# Side-chain changes in a nanobody against riboflavin kinase/FMN adenylyltransferase

The target was the bifunctional riboflavin kinase/FMN adenylyltransferase from Amycolatopsis.

Target sequence: MVEILGSVTGAVVHGDGRGKDLGFPTANIGFDGSAPIPADGVYAGHVRILALAGPDDRREFPEPLPALVSVGSNVTFDGTHRTVEAYLLDFDQDLYGCVAEVTVELFLRGQVKFASVAELIEQMRRDEDRGREFFASRR

Starting nanobody, numbered sequentially along the chain: QVQLQESGGGLVQPGGSLRLSCAASGFISSIKVMRWYRQAPGEEREFVAFIIIGNGATNYADSVKGRFTISRDNGKNTLYLQMNSLKPEDTAVYFCVADRGNKPPSWGQGTQVTVSS

Co-folded model of the target and the binder:
């Protein structure tokens, strides 16, 4: 039995961190400011493509895509905007312009500040390990 | 399968308004997103607006923001496009589009909108 903790649906947009050189490509979800979104944190969940990027896009995504989902704010300076970023596991296609539903299914941790990029990467790898354990347990 | 039927197109003067309708029938429970596209003669199809069925969120092309409003009737399977402050450059065939996620979208036949004095 899969329990959904929350969801957000919107267009996949460009994020602030173009071309994630850290090996964690993301789908950033744009949404109206009044939409209900999950509490800040990092989650395991899925991305379901609801509409392709345009009339000539003929790709098929029959299954939800496993993802690590980060719900947060811009924390570097005046992070006043809420963000939803989905780090898709084992996935390397560009989803810009698609409409996607992101579901969060397992809370992994709250948002934290990192002293270094190395600490951030190490935490993301632990998140990924836990996410993969969760997805495997659901097979 | 989903069938879409547009209506409400016509001739209108610059500055005028029209409301387009799109009636959906068939396996409509599968629809996740509904969109409006338009195509002027000799041009590519252009995105106008979409609405997400599950949460009602909307999105608009920059060229129509503030003038057009996409909506739907919750009790009926009808999509609307309210077009205000119409300009000659809005002249096009307007298409209703229904997206079902993991399959190619369904398209309506289109309805002509002509903005001319």

All structures and binding effects described here were predicted by computation, and none was measured experimentally.

## Phenylalanine 50 to methionine

Changing phenylalanine 50 to methionine in the binder's CDR2 left the modelled interaction about the same, and the parent sequence was kept. The ring had rested on target Ala11 and Val99, whereas methionine reached only Val99. The aromatic ring and its Ala11 contact therefore seemed dispensable.

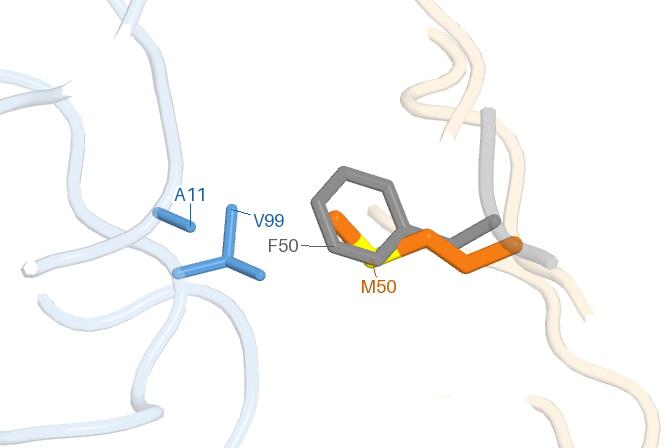
Phenylalanine 50 to methionine, with the old side chain in gray, the new one in orange, and target Ala11 and Val99 in blue. Dashes in these pictures mark polar contacts in a single prediction; some don't hold up in repeat predictions, and the text doesn't count them.

## Asparagine 55 to lysine

The mutant carrying asparagine 55 to lysine in CDR2 underperformed the parent sequence in silico. Asparagine had only grazed target Thr9, and with lysine the binder could not be placed reliably. So faint an original contact did little to explain the loss.

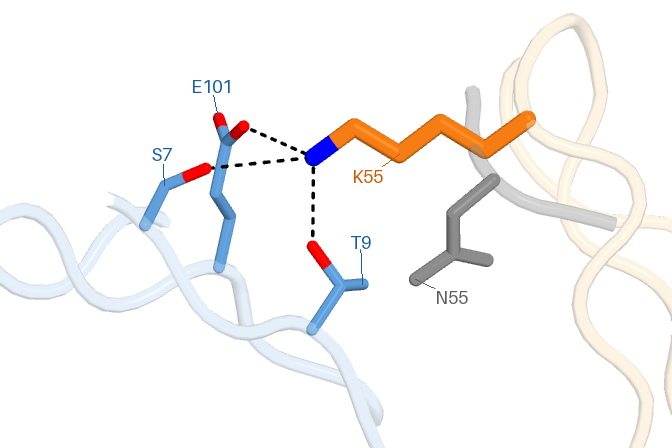
Asparagine 55 to lysine, with target Ser7, Thr9 and Glu101.

## Alanine 57 to glutamine

With alanine 57 changed to glutamine in CDR2, the modelled interaction got stronger, and this mutant became the parent sequence. Alanine had just reached target Asp32. Glutamine brushed a wider patch of the target, spanning Thr9, Gly10 and Ala11 on a strand and Gly30, Phe31 and Asp32 on a loop. Its flexible length and neutral amide probably suited this glycine-containing surface, where backbone is accessible. Elsewhere, binder Asn102 gained contact with target Phe61.

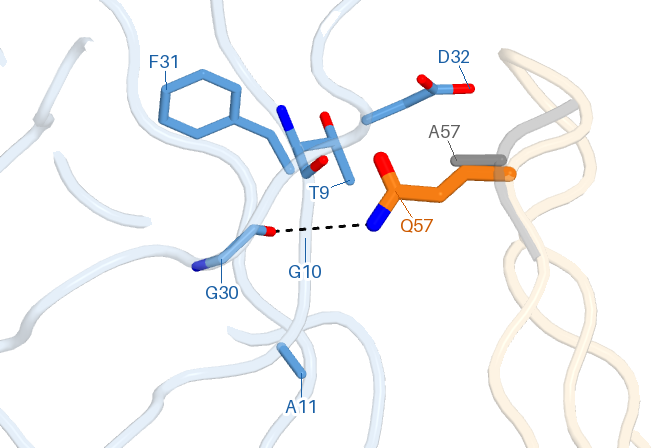
Alanine 57 to glutamine, with target Thr9 to Ala11 and Gly30 to Asp32.

## Isoleucine 52 to serine and asparagine 102 to isoleucine

Combining isoleucine 52 to serine in CDR2 with asparagine 102 to isoleucine in CDR3 made the modelled interaction much weaker. Binder Ile52 had lain against target Thr9 and Val99, while Asn102 had met target Phe61 and Pro62 and hydrogen-bonded to the Pro62 backbone. The mutant had no dependable predicted placement. Serine removed nonpolar bulk and isoleucine removed an amide, so either change could have been responsible.

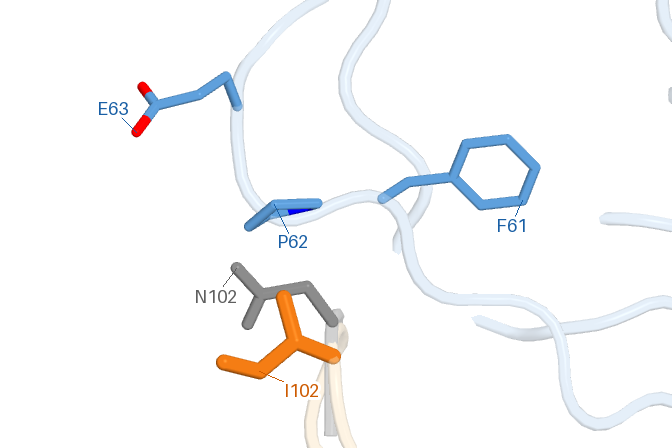
Asparagine 102 to isoleucine, with target Phe61, Pro62 and Glu63.

## Aspartate 99 to tyrosine and proline 105 to glycine

A CDR3 mutant pairing aspartate 99 to tyrosine with proline 105 to glycine outperformed the parent sequence in silico, and both changes were carried forward. Tyrosine sat against target Ala51, as aspartate had, and neither residue at binder position 105 made a lasting contact.

The differences lay elsewhere. Binder Arg35 gained hydrogen bonds to the backbone of target Ala53 and Gly97, binder Ile52 reached target Gly10, and binder Val33 lost touch with target Leu50. Removing a negative charge may have freed the arginine, or glycine may have let the loop settle differently, but this mutant could not separate the two effects.

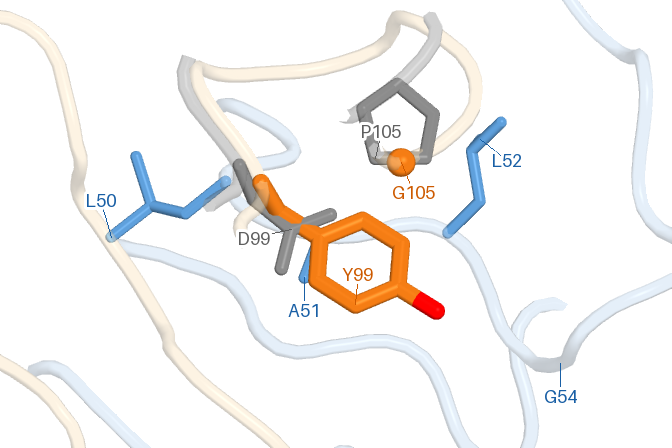
Aspartate 99 to tyrosine and proline 105 to glycine, with target Leu50, Ala51, Leu52 and Gly54.

## Glutamine 57 to tyrosine

Changing glutamine 57 to tyrosine weakened the modelled interaction, so glutamine stayed. The ring pressed against target Phe31 and Asp32 but gave up glutamine's light contacts with target Thr9, Gly10 and Gly30. A flexible side chain spanning strand and loop apparently served better than a rigid ring on the loop alone.

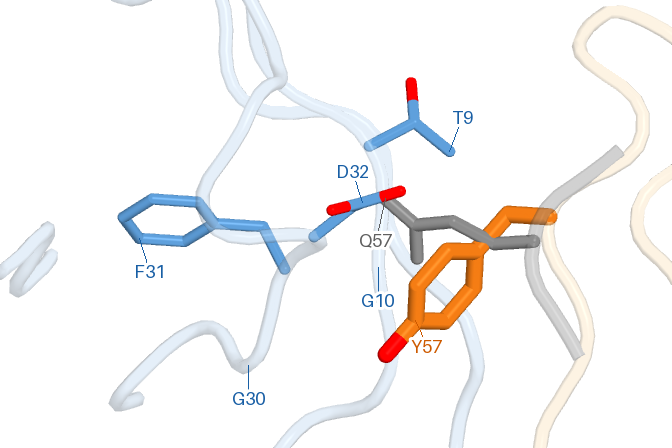
Glutamine 57 to tyrosine, with target Thr9, Gly10 and Gly30 to Asp32.

## Tyrosine 99 to isoleucine

The tyrosine 99 to isoleucine mutant underperformed in silico by a wide margin. Tyrosine had leaned on target Ala51, whereas isoleucine left the binder's position uncertain. Aspartate had supported the same contact earlier, so losing the ring seemed an incomplete explanation. Isoleucine's branching next to the backbone may have fitted poorly.

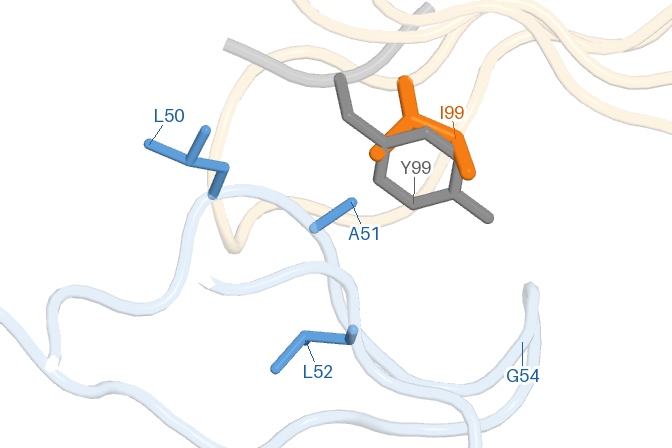
Tyrosine 99 to isoleucine, with target Leu50, Ala51, Leu52 and Gly54.

## Lysine 32 to tryptophan

When lysine 32 in CDR1 was changed to tryptophan, the modelled interaction got weaker. Lysine had placed its positive charge near that of target Arg48. Tryptophan removed this pairing and lay against target Arg48 and Leu50, while binder Val33 regained target Leu50 and binder Ile52 lost target Gly10. These mostly favorable-looking contacts did not account for the result.

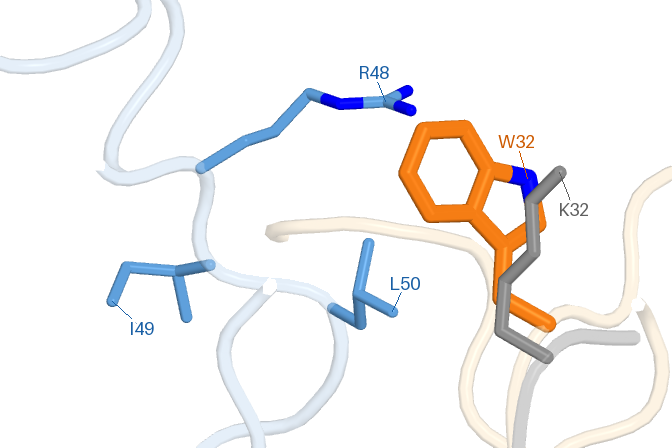
Lysine 32 to tryptophan, with target Arg48, Ile49 and Leu50.

## Valine 33 to lysine and phenylalanine 50 to valine

Together, valine 33 to lysine in CDR1 and phenylalanine 50 to valine greatly weakened the modelled interaction. In the parent sequence both residues had touched target Val99, with Val33 also on target Ala51 and Phe50 on target Ala11. No convincing complex emerged for the mutant. A long, charged side chain on this nonpolar patch was a plausible cause, although shortening residue 50 may have contributed.

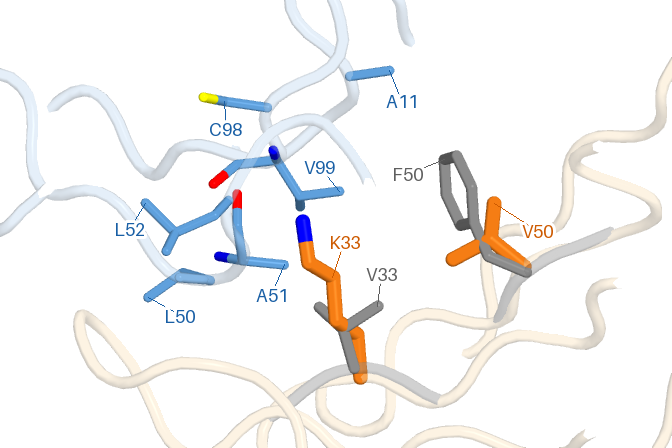
Valine 33 to lysine and phenylalanine 50 to valine, laid onto the parent's pose, with target Ala11, Leu50 to Leu52, Cys98 and Val99.

## Tyrosine 99 to phenylalanine

The tyrosine 99 to phenylalanine mutant performed on a par with the parent sequence in silico, and tyrosine was retained. Both rings rested on target Ala51, suggesting that the hydroxyl added little. Binder Val33 and Asn102 picked up target Leu50 and Glu63, respectively, and binder Pro104 left target Leu52, with no evident net effect.

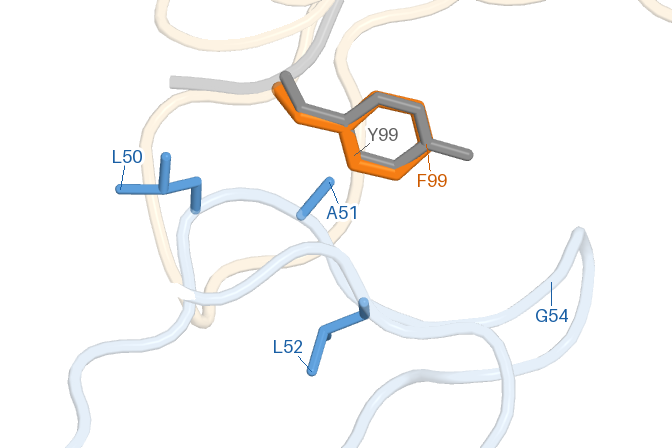
Tyrosine 99 to phenylalanine, with target Leu50, Ala51, Leu52 and Gly54.

## Valine 33 to isoleucine and asparagine 55 to threonine

With valine 33 to isoleucine and asparagine 55 to threonine, the binder heavily underperformed in silico. Valine had fitted against target Ala51 and Val99, and asparagine had skimmed target Thr9, but the mutant's contacts could not be assigned with confidence. Binder position 33 may have lacked room for even one more carbon. However, replacing Asn55 alone had already been costly, so the cause remained open.

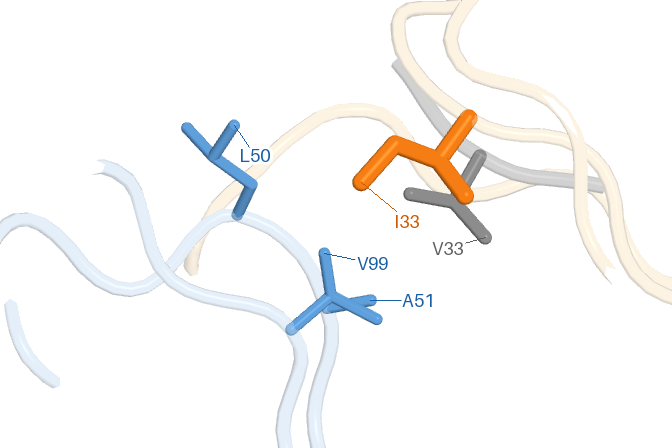
Valine 33 to isoleucine, with target Leu50, Ala51 and Val99.

## Phenylalanine 50 to tryptophan and tyrosine 99 to leucine

Changing phenylalanine 50 to tryptophan along with tyrosine 99 to leucine left the modelled interaction far weaker. The parent's two rings had covered target Ala11, Val99 and Ala51, and the mutant found no reliable placement. Tryptophan may have been too bulky, or leucine, branched like isoleucine, may have been the wrong shape. Neither change was tested alone.

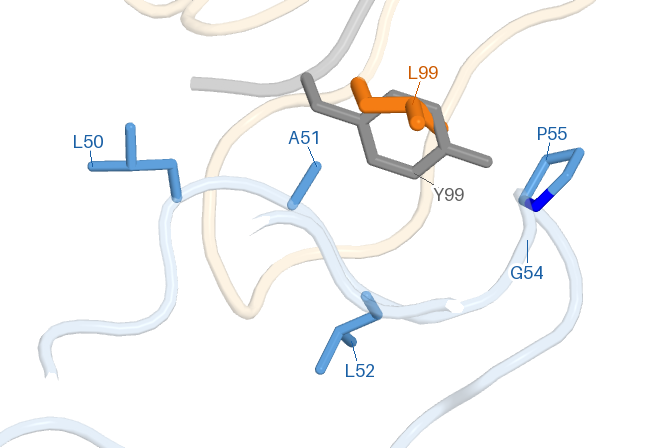
Tyrosine 99 to leucine, with target Leu50 to Leu52, Gly54 and Pro55.

## Glutamine 57 to asparagine and tyrosine 99 to aspartate

The mutant combining glutamine 57 to asparagine with tyrosine 99 to aspartate underperformed in silico. The shorter amide lightly touched target Asp32 and Ala35 and no longer reached the strand. Aspartate kept the contact with target Ala51, but binder Arg35 lost its hydrogen bonds to the target backbone, and binder Arg45 lost a salt bridge to target Asp56. Binder Tyr37 gained a hydrogen bond to the backbone of target Ala53.

Because binder Gly105 was still present, this hinted that the Arg35 bonds depended on residue 99, although either change could have caused the predicted decline.

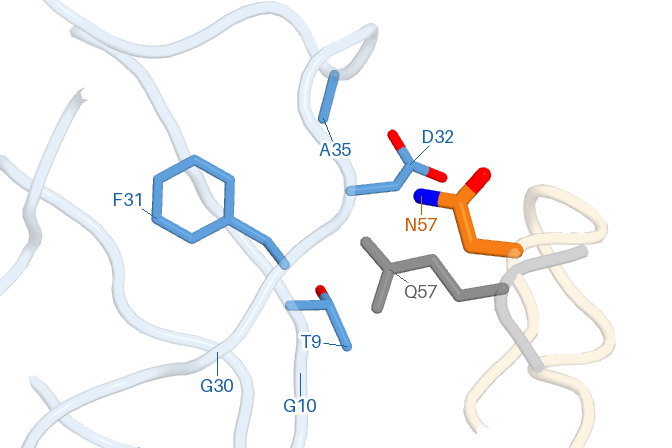
Glutamine 57 to asparagine, with target Thr9, Gly10, Gly30 to Asp32 and Ala35.

## Glycine 101 to proline

Changing glycine 101 to proline in CDR3 strengthened the modelled interaction and gave a new parent sequence. Glycine had formed a backbone-to-backbone hydrogen bond with target Leu50. Proline lost that bond and made only glancing contact with target Arg48, Ile49 and Leu50. Nearby, binder Asn102 settled against target Pro62, and binder Pro104 parted from target Leu52. Proline restricts backbone motion, and holding the loop in a suitable shape may have outweighed the lost bond.

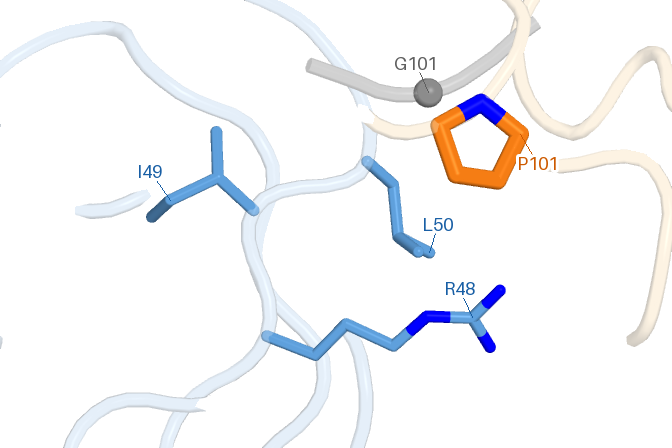
Glycine 101 to proline, with target Arg48, Ile49 and Leu50.

## Valine 33 to phenylalanine

The change of valine 33 to phenylalanine made the modelled interaction much weaker. Valine had nestled against target Ala51 and Val99, whereas phenylalanine yielded no trustworthy complex. As both side chains are nonpolar, crowding was the likely cause. That reading also fitted the double mutants that had put the larger lysine or isoleucine here.

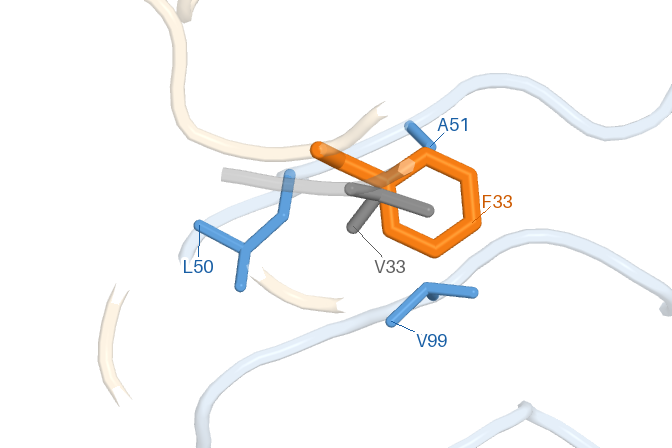
Valine 33 to phenylalanine, with target Leu50, Ala51 and Val99.

## Phenylalanine 50 to glutamine

The phenylalanine 50 to glutamine mutant outperformed the parent sequence in silico and replaced it. The ring had made firm contact with target Ala11 and Val99, which glutamine only brushed. This agreed with the methionine result that the ring was dispensable, and an unbranched, flexible chain may have been easier to accommodate. The contacts alone did not explain the gain.

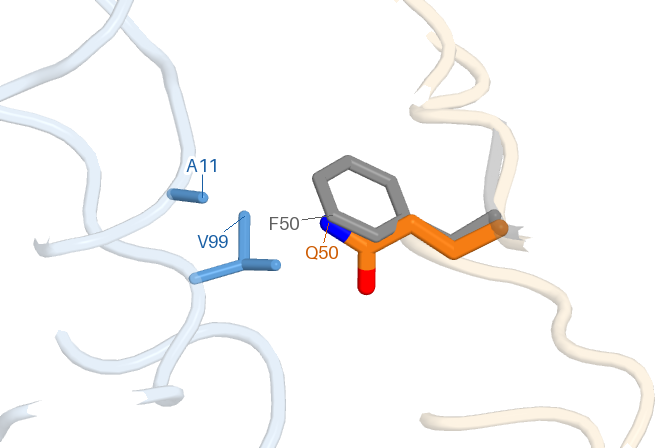
Phenylalanine 50 to glutamine, with target Ala11 and Val99.

## Arginine 35 to leucine

With arginine 35 changed to leucine in CDR1, the modelled interaction got far weaker, and arginine was kept. In this parent sequence it had hydrogen-bonded to the backbone of target Leu52 and Gly97. Leucine made no persistent contact, and the salt bridge between binder Arg45 and target Asp56 also disappeared. Arginine's reach and hydrogen-bond donors probably anchored the binder in a way that a shorter hydrocarbon chain could not.

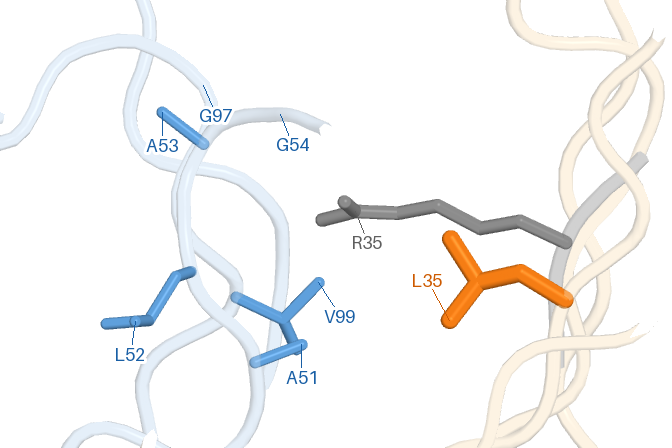
Arginine 35 to leucine, with target Ala51 to Gly54, Gly97 and Val99.

## The final design and what the predictions favored

The best design carried phenylalanine 50 to glutamine, alanine 57 to glutamine, aspartate 99 to tyrosine, glycine 101 to proline and proline 105 to glycine. It far outperformed the starting nanobody in silico, and its interface was predicted with confidence.

Final sequence: QVQLQESGGGLVQPGGSLRLSCAASGFISSIKVMRWYRQAPGEEREFVAQIIIGNGQTNYADSVKGRFTISRDNGKNTLYLQMNSLKPEDTAVYFCVAYRPNKPGSWGQGTQVTVSS

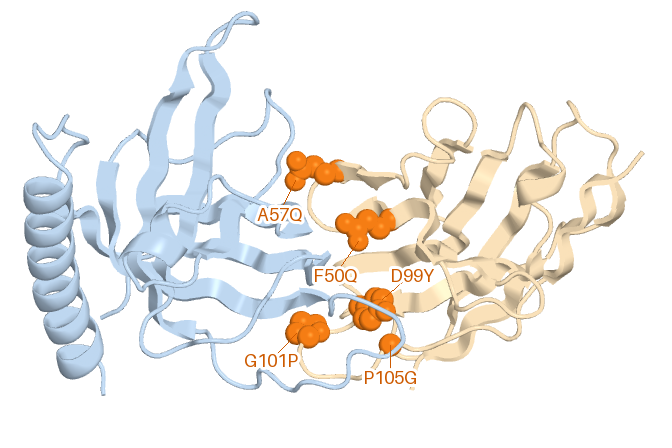
The final complex, with the target in pale blue, the binder in pale orange and the side chains that differ from the start as orange spheres.

Around target Leu50, Ala51 and Val99, the predictions favored a compact valine at binder position 33, an arginine at 35 to bond with target backbone, and tyrosine or phenylalanine at 99. Binder Ile52 extended the packing across target Thr9, Gly10 and Val99. From the framework, Tyr37, Arg45 and Trp107 gathered on target Pro55, with Arg45 also pairing with target Asp56, although these positions were never varied.

Around that core, the predictions favored neutral amides. In the final model, binder Gln57 lay on target Phe31 and Asp32 and hydrogen-bonded to the Asp32 backbone, binder Asn55 bonded to the backbone of target Thr9, and binder Asn102 rested on target Phe61 and Pro62. Glutamine was also preferred at binder position 50, and proline at 101.

The predictions argued against phenylalanine at binder position 33, leucine at 35 and isoleucine at 99 most strongly, and also against tryptophan at 32, lysine at 55 and tyrosine at 57. Evidence against the other unfavorable changes came only from double mutants. Overall, they favored a closely fitted nonpolar core supported by hydrogen bonds to the target backbone over added hydrophobic bulk.